Student: The target is COMM domain-containing protein 1 from Dictyostelium discoideum: MDQPKYFSSLLGFLLKKEYEKDEDCKSLETLKEMVFSEQDDVTLELIEFTYNKCFEIIQKASYSDMQISTFENIVKESDFTTVQQECLNKFWKVNKKKIHEIIYKTTRFNNSLQKISWRIDVKTKSKEISEINEPVSIVELKLKNTNTNNNNNNKNDLIRFEMDKNQLEETLQQINSIQKHLQAKSL

The starting binder is a nanobody: QLQLVESGGGLVQAGGSMRLSCAASGTSETLPMGWHRQAPGKQRELVAKIFKDIIIYDDSVKGRFTISRDNTKNTVYLQMNSLKVEDTAVYYCAARLRSNRSRQYWGQGTQVTVSS

Computed backbone of the complex, before any changes:
Amino acid sequence: MDQPKYFSSLLGFLLKKEYEKDEDCKSLETLKEMVFSEQDDVTLELIEFTYNKCFEIIQKASYSDMQISTFENIVKESDFTTVQQECLNKFWKVNKKKIHEIIYKTTRFNNSLQKISWRIDVKTKSKEISEINEPVSIVELKLKNTNTNNNNNNKNDLIRFEMDKNQLEETLQQINSIQKHLQAKSL
Amino acid sequence: QLQLVESGGGLVQAGGSMRLSCAASGTSETLPMGWHRQAPGKQRELVAKIFKDIIIYDDSVKGRFTISRDNTKNTVYLQMNSLKVEDTAVYYCAARLRSNRSRQYWGQGTQVTVSS
């Protein structure tokens, strides 16, 4: 387990099992057979111990989206070998952004607005009733479910509704208020 | 039943290139696959193995050989560049099934001969 190629491969498996949730990477027996099958002296118990040490430090780093320099300092103070420390530092540098994006997607609200479409309709009456020109807007919101994978959904959710002039004005005021609050937090 | 069929071996001059293929049939699952080689009078040794995007090379071939995979065909390839006379061997495709992870399955092997 001292060679970079084997330790780096253990970390690659950890990424697939713990973050990518790969269905073929669910057990440490699989890790032993895939990576360590030619090393007779590497027991499942040694693999579990080493894997759990790596996961503890990576999990702590992933929770806080740890800066690379901070990660390097924590790893330097560890009881990992120099070779293992180099592999860990490279792993975090390469995979930090991907791990953050995976965690972000799983904690994000389910639906996000993708597109707004609209048209103006004019309500008319039959010839038996006085003609009234009452403009209304038909608004369509196209939503995307952020938790849906490619196999689950080929369509987006649509919400369609009618708004008169007063409702549209009130909605615009609310949207402007939201925008002002978002801009204040960015400063 | 799992079957492994190698192709692409033959004779090549030193410094040349060759590509080996191994097609797995009899299963639809993504298999851990790899290449081993056995030179005359020597023990069979790992050349390269691949599972998903996890790749391991023997140090003697790193930088010269590239293993790759076509998951849609359950086929693995070994691109061999900058070949040396020392690379002369029978090359065996190897795979494991998820249903029997303790057993490694082998192809018949393909001869690669590198001439000076």
């Amino acid at each position: 387990m001292d060679q970079p190629k084997y330790f780096s491969s253990l970390l690659g498996f950890l990424l697939k099992k713990e973050y990518e949730k790969d269905e073929d990477c669910k057990s440490l027996e699989t890790l032993k057979e895939m990576v360590f099958s030619e090393q007779d002296d590497v027991t499942l118990e040694l693999i579990e111990f080493t894997y759990n040490k790596c996961f503890e430090i990576i999990q702590k780093a992933s929770y806080s989206d740890m800066q690379i320099s901070t990660f390097e300092n924590i790893v330097k103070e560890s009881d990992f070998t120099t070779v293992q420390q180099e592999c860990l530092n490279k792993f975090w540098k390469v995979n930090k952004k991907k791990i953050h994006e995976i965690i972000y997607k799983t904690t994000r609200f389910n639906n996000s607005l993708q597109k707004i479409s609209w048209r103006i309709d004019v309500k008319t009456k039959s010839k038996e009733i006085s003609e009234i020109n009452e403009p209304v807007s038909i608004v369509e919101l196209k939503l995307k479910n952020t938790n849906t994978n490619n196999n689950n959904n080929n369509k987006n959710d649509l919400i369609r509704f009618e708004m008169d002039k007063n409702q549209l004005e009130e909605t615009l005021q609310q949207i402007n208020s939201i925008q002002k609050h978002l801009q204040a937090k960015s400063l | 039943q799992l079957q492994l069929v190698e192709s692409g071996g033959g004779l090549v001059q030193a410094g040349g290139s060759m590509r080996l293929s191994c097609a797995a049939s009899g299963t639809s699952e993504t298999l851990p696959m790899g290449w081993h080689r056995q030179a005359p009078g020597k023990q069979r040794e790992l050349v390269a193995k691949i599972f998903k995007d996890i790749i391991i090379y023997d140090d003697s071939v790193k930088g010269r050989f590239t293993i790759s995979r076509d998951n849609t065909k359950n086929t693995v390839y070994l691109q061999m560049n900058s070949l040396k006379v020392e690379d002369t061997a029978v090359y065996y495709c190897a795979a494991r099934l998820r249903s029997n992870r303790s057993r490694q399955y082998w192809g018949q092997g393909t001869q690669v001969t590198v001439s000076s």

Where do they meet?

Tutor: Numbering sequentially along each chain, the binder's CDR2 loop covers target Phe13, Met34 and Val35 and pairs with charged residues around them, while CDR3 reaches target Asp24 and Glu33. Every structure and outcome here reflects a computed prediction, not a laboratory measurement. Each design is compared with the baseline, the best so far.

Student: Binder Arg101, in CDR3, rests against target Glu33. If we change arginine 101 to isoleucine, does the binder hold on any differently?

Tutor: Yes, it is predicted to hold on better, and this becomes the baseline. Ile101 touches target Met34 as well as Glu33, so a nonpolar side chain may suit the methionine's surroundings.

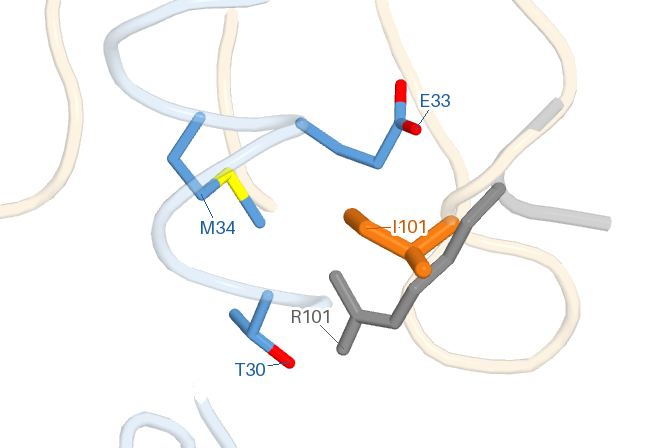
Arginine 101 to isoleucine, with the old side chain gray, the new one orange, and target Thr30, Glu33 and Met34 blue. Throughout, dashed lines are the polar contacts of just the one model drawn; the discussion ignores those that don't recur across predictions.

Student: Binder Phe51, in CDR2, touches target Phe13, Asp24, Cys25 and Met34. Does phenylalanine 51 to lysine hurt binding?

Tutor: Yes, predicted binding suffers badly, so the baseline stays. The binder can no longer be placed reliably, probably because a charge fits poorly in this largely nonpolar patch.

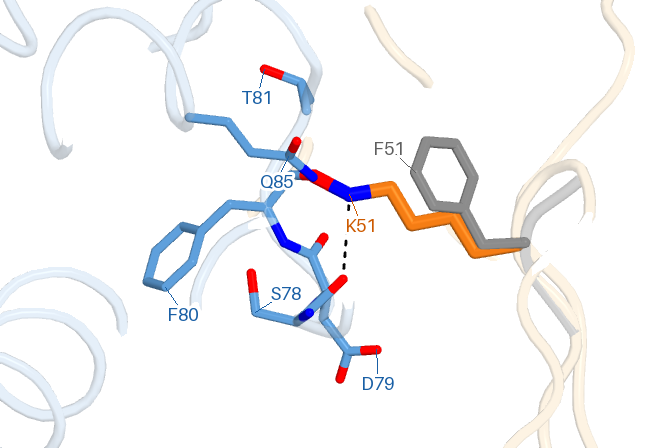
Phenylalanine 51 to lysine, with the old binder laid onto the new pose near target Ser78, Asp79 and Phe80.

Student: In CDR2, Lys49 hydrogen-bonds to target Ser37 and the backbone of Met34 and Val35, and pairs with Glu38. Binder Asp53 pairs with target Lys16. Which way do lysine 49 to threonine and aspartate 53 to tryptophan push binding?

Tutor: Sharply downward in the prediction, and neither is kept. No trustworthy arrangement of the complex emerges. Removing two salt bridges is a plausible cause, though the edits cannot be judged separately.

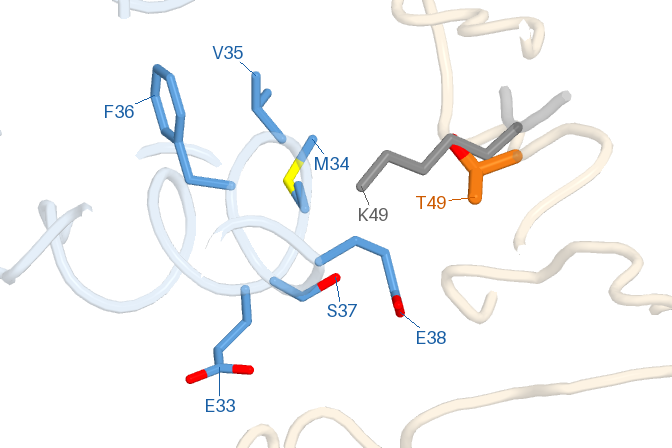
Lysine 49 to threonine, beside target Met34, Val35, Ser37 and Glu38.

Student: Binder Leu31, in CDR1, lies against target Asp24 and Met34. Tell me what leucine 31 to isoleucine does to affinity.

Tutor: It lowers predicted affinity, so leucine stays. Ile31 makes no lasting contact, and binder Ile101 loses target Met34. Branching nearer the backbone may keep the side chain from reaching the surface.

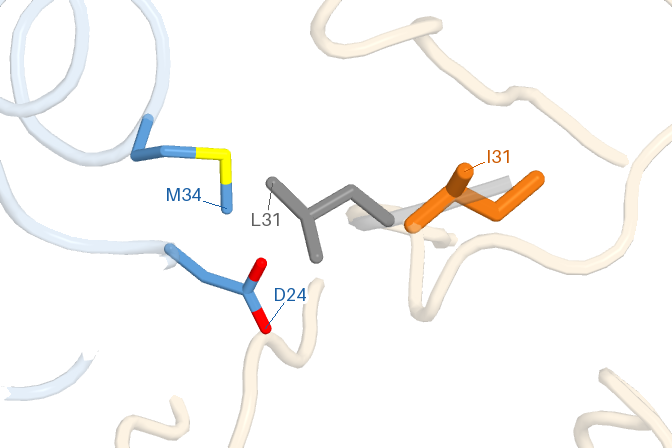
Leucine 31 to isoleucine, with target Asp24 and Met34.

Student: Binder Arg96, in CDR3, forms a salt bridge with target Glu33. Does arginine 96 to asparagine strengthen or weaken the complex?

Tutor: It greatly weakens the modelled complex and is dropped. Asn96 only grazes target Glu33, and binder Lys49 loses its bridge to target Glu38. The shorter, neutral residue seems to give up charge pairing with too little in return.

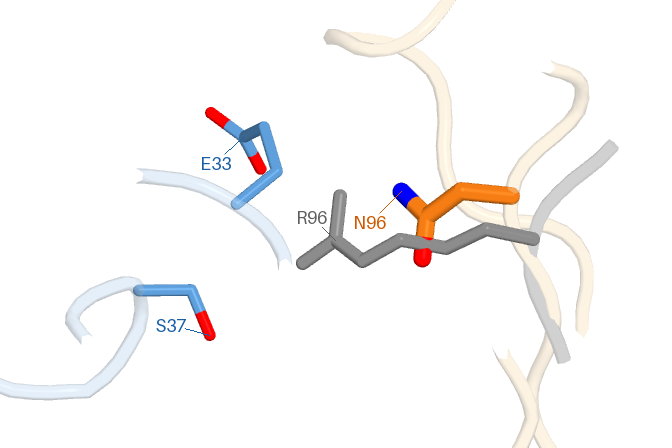
Arginine 96 to asparagine, with target Glu33 and Ser37.

Student: Binder Ser28 and Thr30, in CDR1, have no stable contacts, and Ser102, in CDR3, brushes target Glu33. With serine 28 to asparagine, threonine 30 to valine and serine 102 to histidine, does the hold change?

Tutor: Yes, the predicted hold improves, and all three enter the baseline. His102 hydrogen-bonds to target Glu29 and touches Glu33, while the CDR1 pair remains disengaged. The histidine's longer reach may help, but this design does not isolate it.

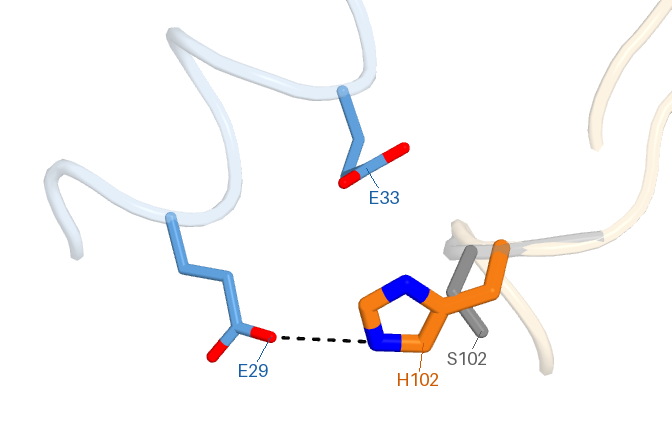
Serine 102 to histidine, with target Glu29 and Glu33.

Student: Binder Asp53 pairs with target Lys16, and Arg98, in CDR3, with target Asp24. Before I order aspartate 53 to glutamine with arginine 98 to phenylalanine, do they hurt binding?

Tutor: Yes, binding is expected to suffer heavily, so we keep the baseline. Gln53 hydrogen-bonds to target Lys16 and Phe98 leans on target Asp24, but these neutral contacts are probably poor substitutes for salt bridges.

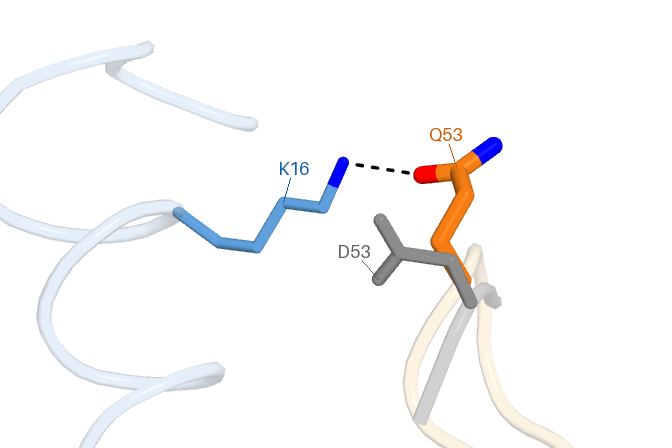
Aspartate 53 to glutamine, with target Lys16.

Student: Binder Phe51 now touches target Phe13, Cys25 and Met34, and binder His102 meets target Glu29 and Glu33. In which direction do phenylalanine 51 to isoleucine and histidine 102 to serine push binding?

Tutor: Downward, as computed, and both are dropped. Ile51 touches target Met34 and Val35 but misses Phe13 and Cys25, while Ser102 loses target Glu29. Isoleucine may fill the patch less fully than a ring, though either edit could contribute.

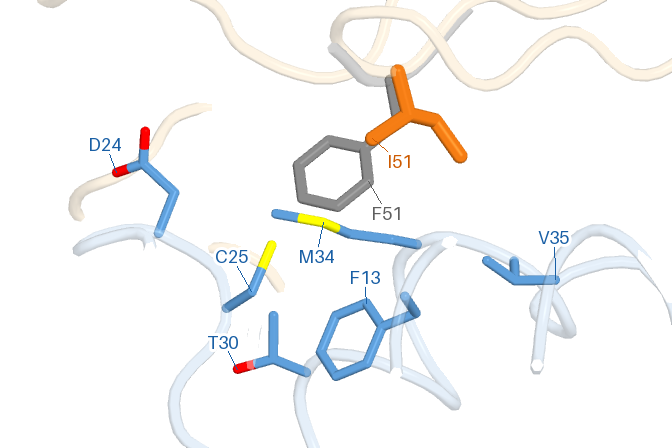
Phenylalanine 51 to isoleucine, among target Phe13, Cys25, Met34 and Val35.

Student: Binder Lys52, in CDR2, bridges to target Asp22 and Asp24 and touches Lys16 and Cys25. Binder Asp53 pairs with that Lys16. What do lysine 52 to asparagine and aspartate 53 to valine do to affinity?

Tutor: They lower expected affinity, so the baseline stands. Asn52 hydrogen-bonds to target Asp22, and both new residues touch target Lys16. Their salt bridges are gone, however, which likely explains the decline.

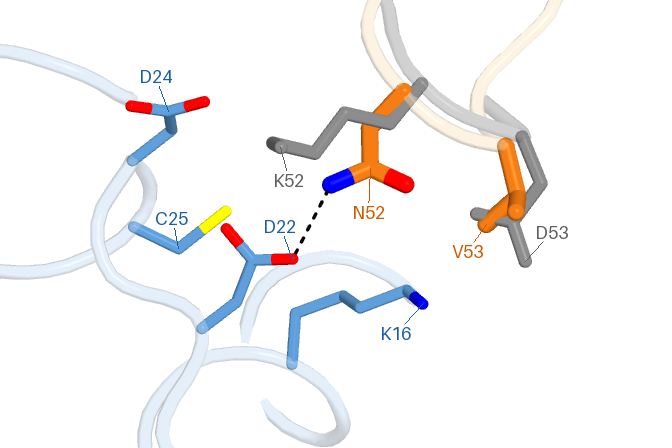
Lysine 52 to asparagine and aspartate 53 to valine, with target Lys16, Asp22 and Asp24.

Student: Binder Lys52 pairs with those aspartates, Arg96 with target Glu33, and Gln104, in CDR3, skims target Glu38. Do lysine 52 to glutamate, arginine 96 to histidine and glutamine 104 to histidine strengthen or weaken the complex?

Tutor: They weaken the predicted complex severely, and none is kept. Glu52 pairs with target Lys16 but sits near Asp22 and Asp24, where repulsion is likely. Both histidines make only glancing contact, and the blame may be shared.

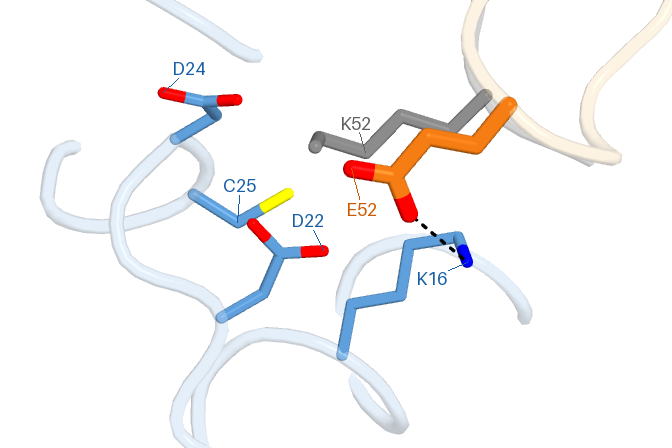
Lysine 52 to glutamate, with target Lys16, Asp22 and Asp24.

Student: The binder's own Glu29, in CDR1, has no regular partner on the target. Does glutamate 29 to aspartate change the hold?

Tutor: Not really. The predicted hold is about the same, and the baseline stays. Asp29 also lacks a partner, so shortening this side chain presumably matters little.

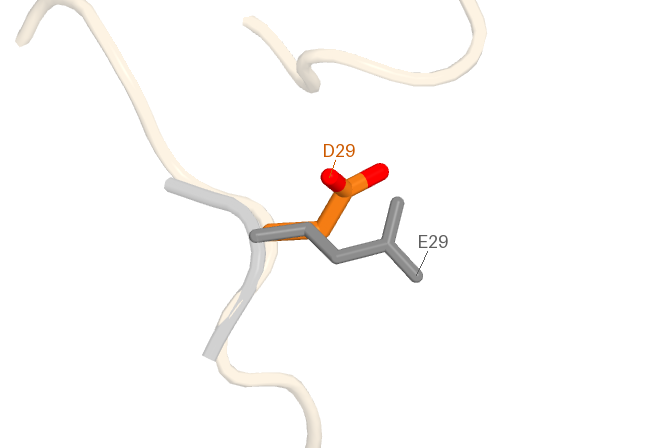
Binder glutamate 29 to aspartate, with no target residue close enough to draw.

Student: Binder His102 hydrogen-bonds to target Glu29 and touches Glu33. Before histidine 102 to arginine goes on the order sheet, does it hurt binding?

Tutor: No, it is predicted to be essentially neutral, and histidine remains. Arg102 rests on target Glu33 without the bond to Glu29, which suggests that bond is dispensable.

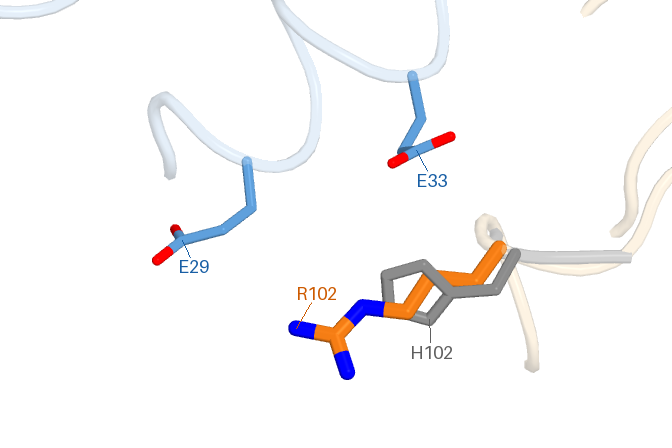
Histidine 102 to arginine, with target Glu29 and Glu33.

Student: Binder Leu31 touches target Asp24 and Met34, Phe51 fills the nonpolar patch, and Arg96 holds target Glu33. Which way do leucine 31 to histidine, phenylalanine 51 to leucine and arginine 96 to methionine push binding?

Tutor: Steeply downward in the prediction, so all are dropped. His31 hydrogen-bonds to target Asp24 but loses Met34, Leu51 misses target Phe13, and Met96 touches target Glu33 without a salt bridge. Several losses probably add up.

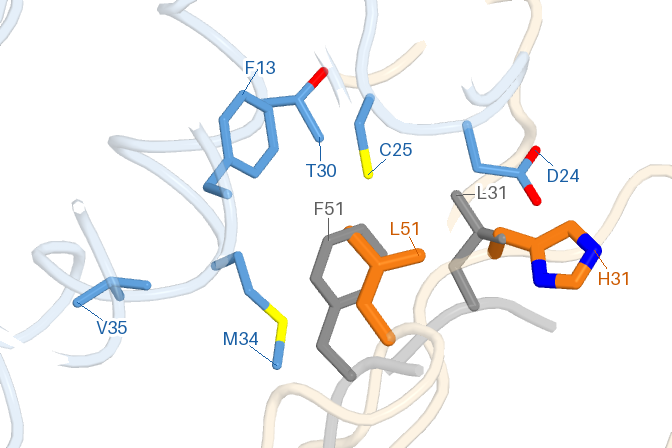
Phenylalanine 51 to leucine and leucine 31 to histidine, with target Phe13, Asp24, Cys25 and Met34.

Student: Binder Ile56, in CDR2, nestles against target Tyr6, Ser9 and Val35. Does isoleucine 56 to tyrosine strengthen or weaken the complex?

Tutor: It weakens the modelled complex greatly, so isoleucine stays. Tyr56 hydrogen-bonds to target Lys5 and touches Tyr6, but leaves Ser9 and Val35. The ring may be too bulky to sit where isoleucine does.

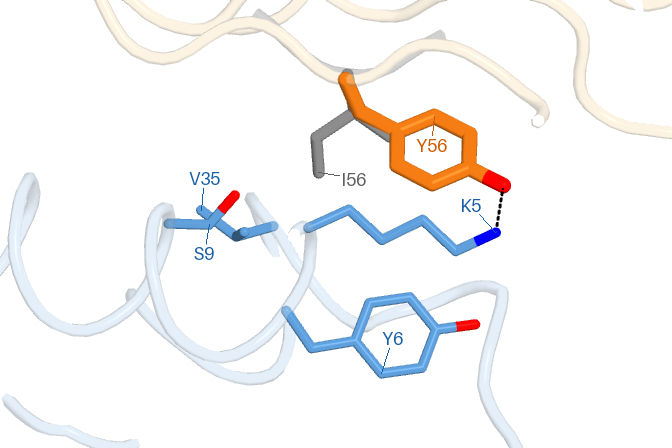
Isoleucine 56 to tyrosine, with target Lys5, Tyr6, Ser9 and Val35.

Student: Binder Lys52 bridges to target Asp22 and Asp24. Tell me what lysine 52 to tyrosine alone does to affinity.

Tutor: It lowers predicted affinity by a wide margin, and lysine stays. Tyr52 hydrogen-bonds to target Asp24, but both bridges vanish, and binder Leu31 and Pro32 lose their contacts. Together with the asparagine and glutamate designs, this suggests the acidic loop wants a positive charge.

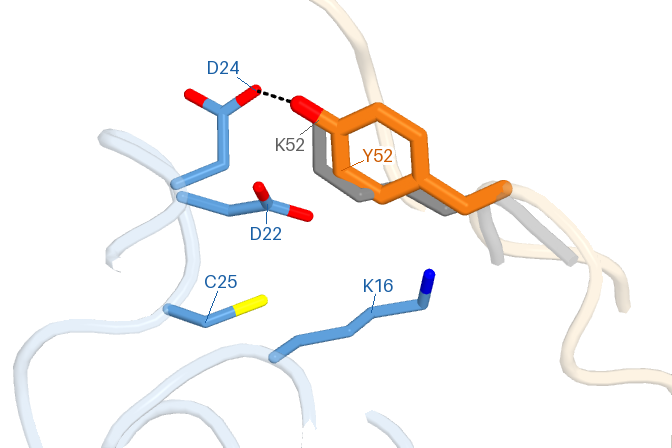
Lysine 52 to tyrosine, with target Lys16, Asp22 and Asp24.

Student: Binder Pro32, in CDR1, touches target Met34, and binder Arg96 bonds to the side chain and backbone of target Glu33. With proline 32 to tryptophan and arginine 96 to histidine, does the binder hold on differently?

Tutor: Yes, it is predicted to hold on better, and both join the baseline. Trp32 covers target Glu33 and Met34, binder Phe51 gains target Asp24 and Thr30, and His96 has no persistent contact. Broader packing may outweigh the lost salt bridge, though neither edit appears alone.

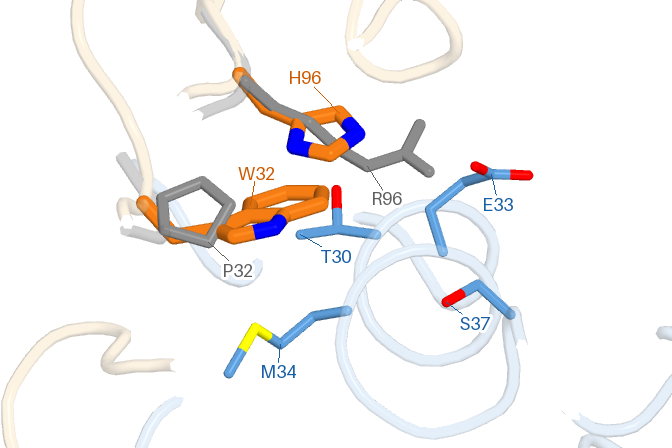
Proline 32 to tryptophan and arginine 96 to histidine, with target Thr30, Glu33 and Met34.

Student: Binder Trp32 covers target Glu33 and Met34, Arg98 pairs with target Asp24, and Ile101 touches target Glu29, Thr30 and Glu33. Do tryptophan 32 to serine, arginine 98 to glycine and isoleucine 101 to arginine hurt binding?

Tutor: Yes, predicted binding suffers greatly, and the baseline stands. Ser32 scarcely reaches target Met34 and Gly98 loses contact, although Arg101 hydrogen-bonds to target Thr30. Lost packing and charge pairing probably both matter.

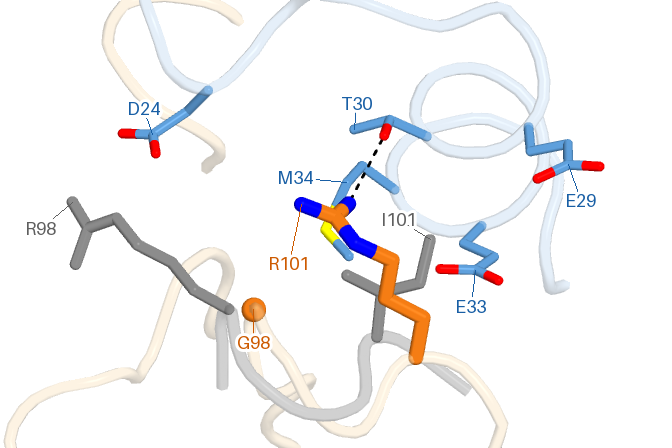
Isoleucine 101 to arginine and arginine 98 to glycine, with target Asp24, Thr30 and Glu33.

Student: Which design ranks highest overall?

Tutor: The one combining serine 28 to asparagine, threonine 30 to valine, proline 32 to tryptophan, arginine 96 to histidine, arginine 101 to isoleucine and serine 102 to histidine. It ranks far above the start, and its interface is predicted with confidence.

Its sequence is: QLQLVESGGGLVQAGGSMRLSCAASGTNEVLWMGWHRQAPGKQRELVAKIFKDIIIYDDSVKGRFTISRDNTKNTVYLQMNSLKVEDTAVYYCAAHLRSNIHRQYWGQGTQVTVSS

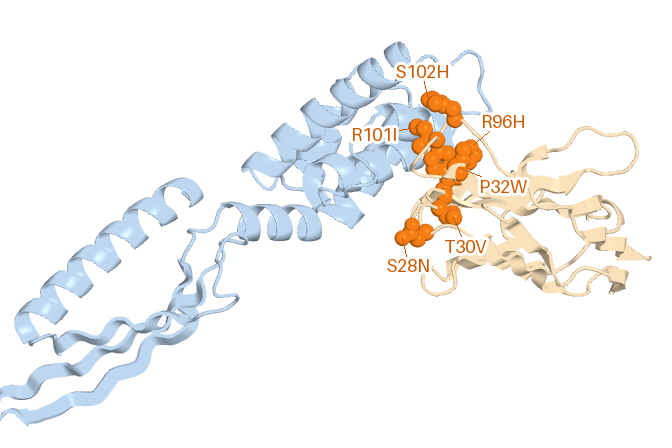
The whole final complex, with the target pale blue, the binder pale orange, and side chains that differ from the start as orange spheres.

Student: So what does this target want from a binder?

Tutor: The predictions favor a nonpolar center ringed by matched charges, mostly supplied by CDR2. At the center, they prefer aromatic Phe51 against target Phe13 and Met34, compact Ile56 against target Val35, and leucine over isoleucine at binder position 31. Ile101 suits the helix carrying target Glu33, as does Trp32 when accompanied by His96.

Around that, they favor positive Lys52 and Arg98 facing the target's acidic loop, negative Asp53 facing target Lys16, and Lys49 bonding to target Ser37 and nearby backbone. Of those four, only Lys52 is edited alone. Binder Ile54, Tyr57 and Asp59 also make contact but are never varied, while binder position 102 accepts histidine or arginine.

The predictions argue against a lysine at binder position 51, a bulky ring at 56, a neutral or acidic residue at 52, and removing Arg96 without compensating contacts. In these models, a new hydrogen bond seldom repays a lost salt bridge or a poorer fit.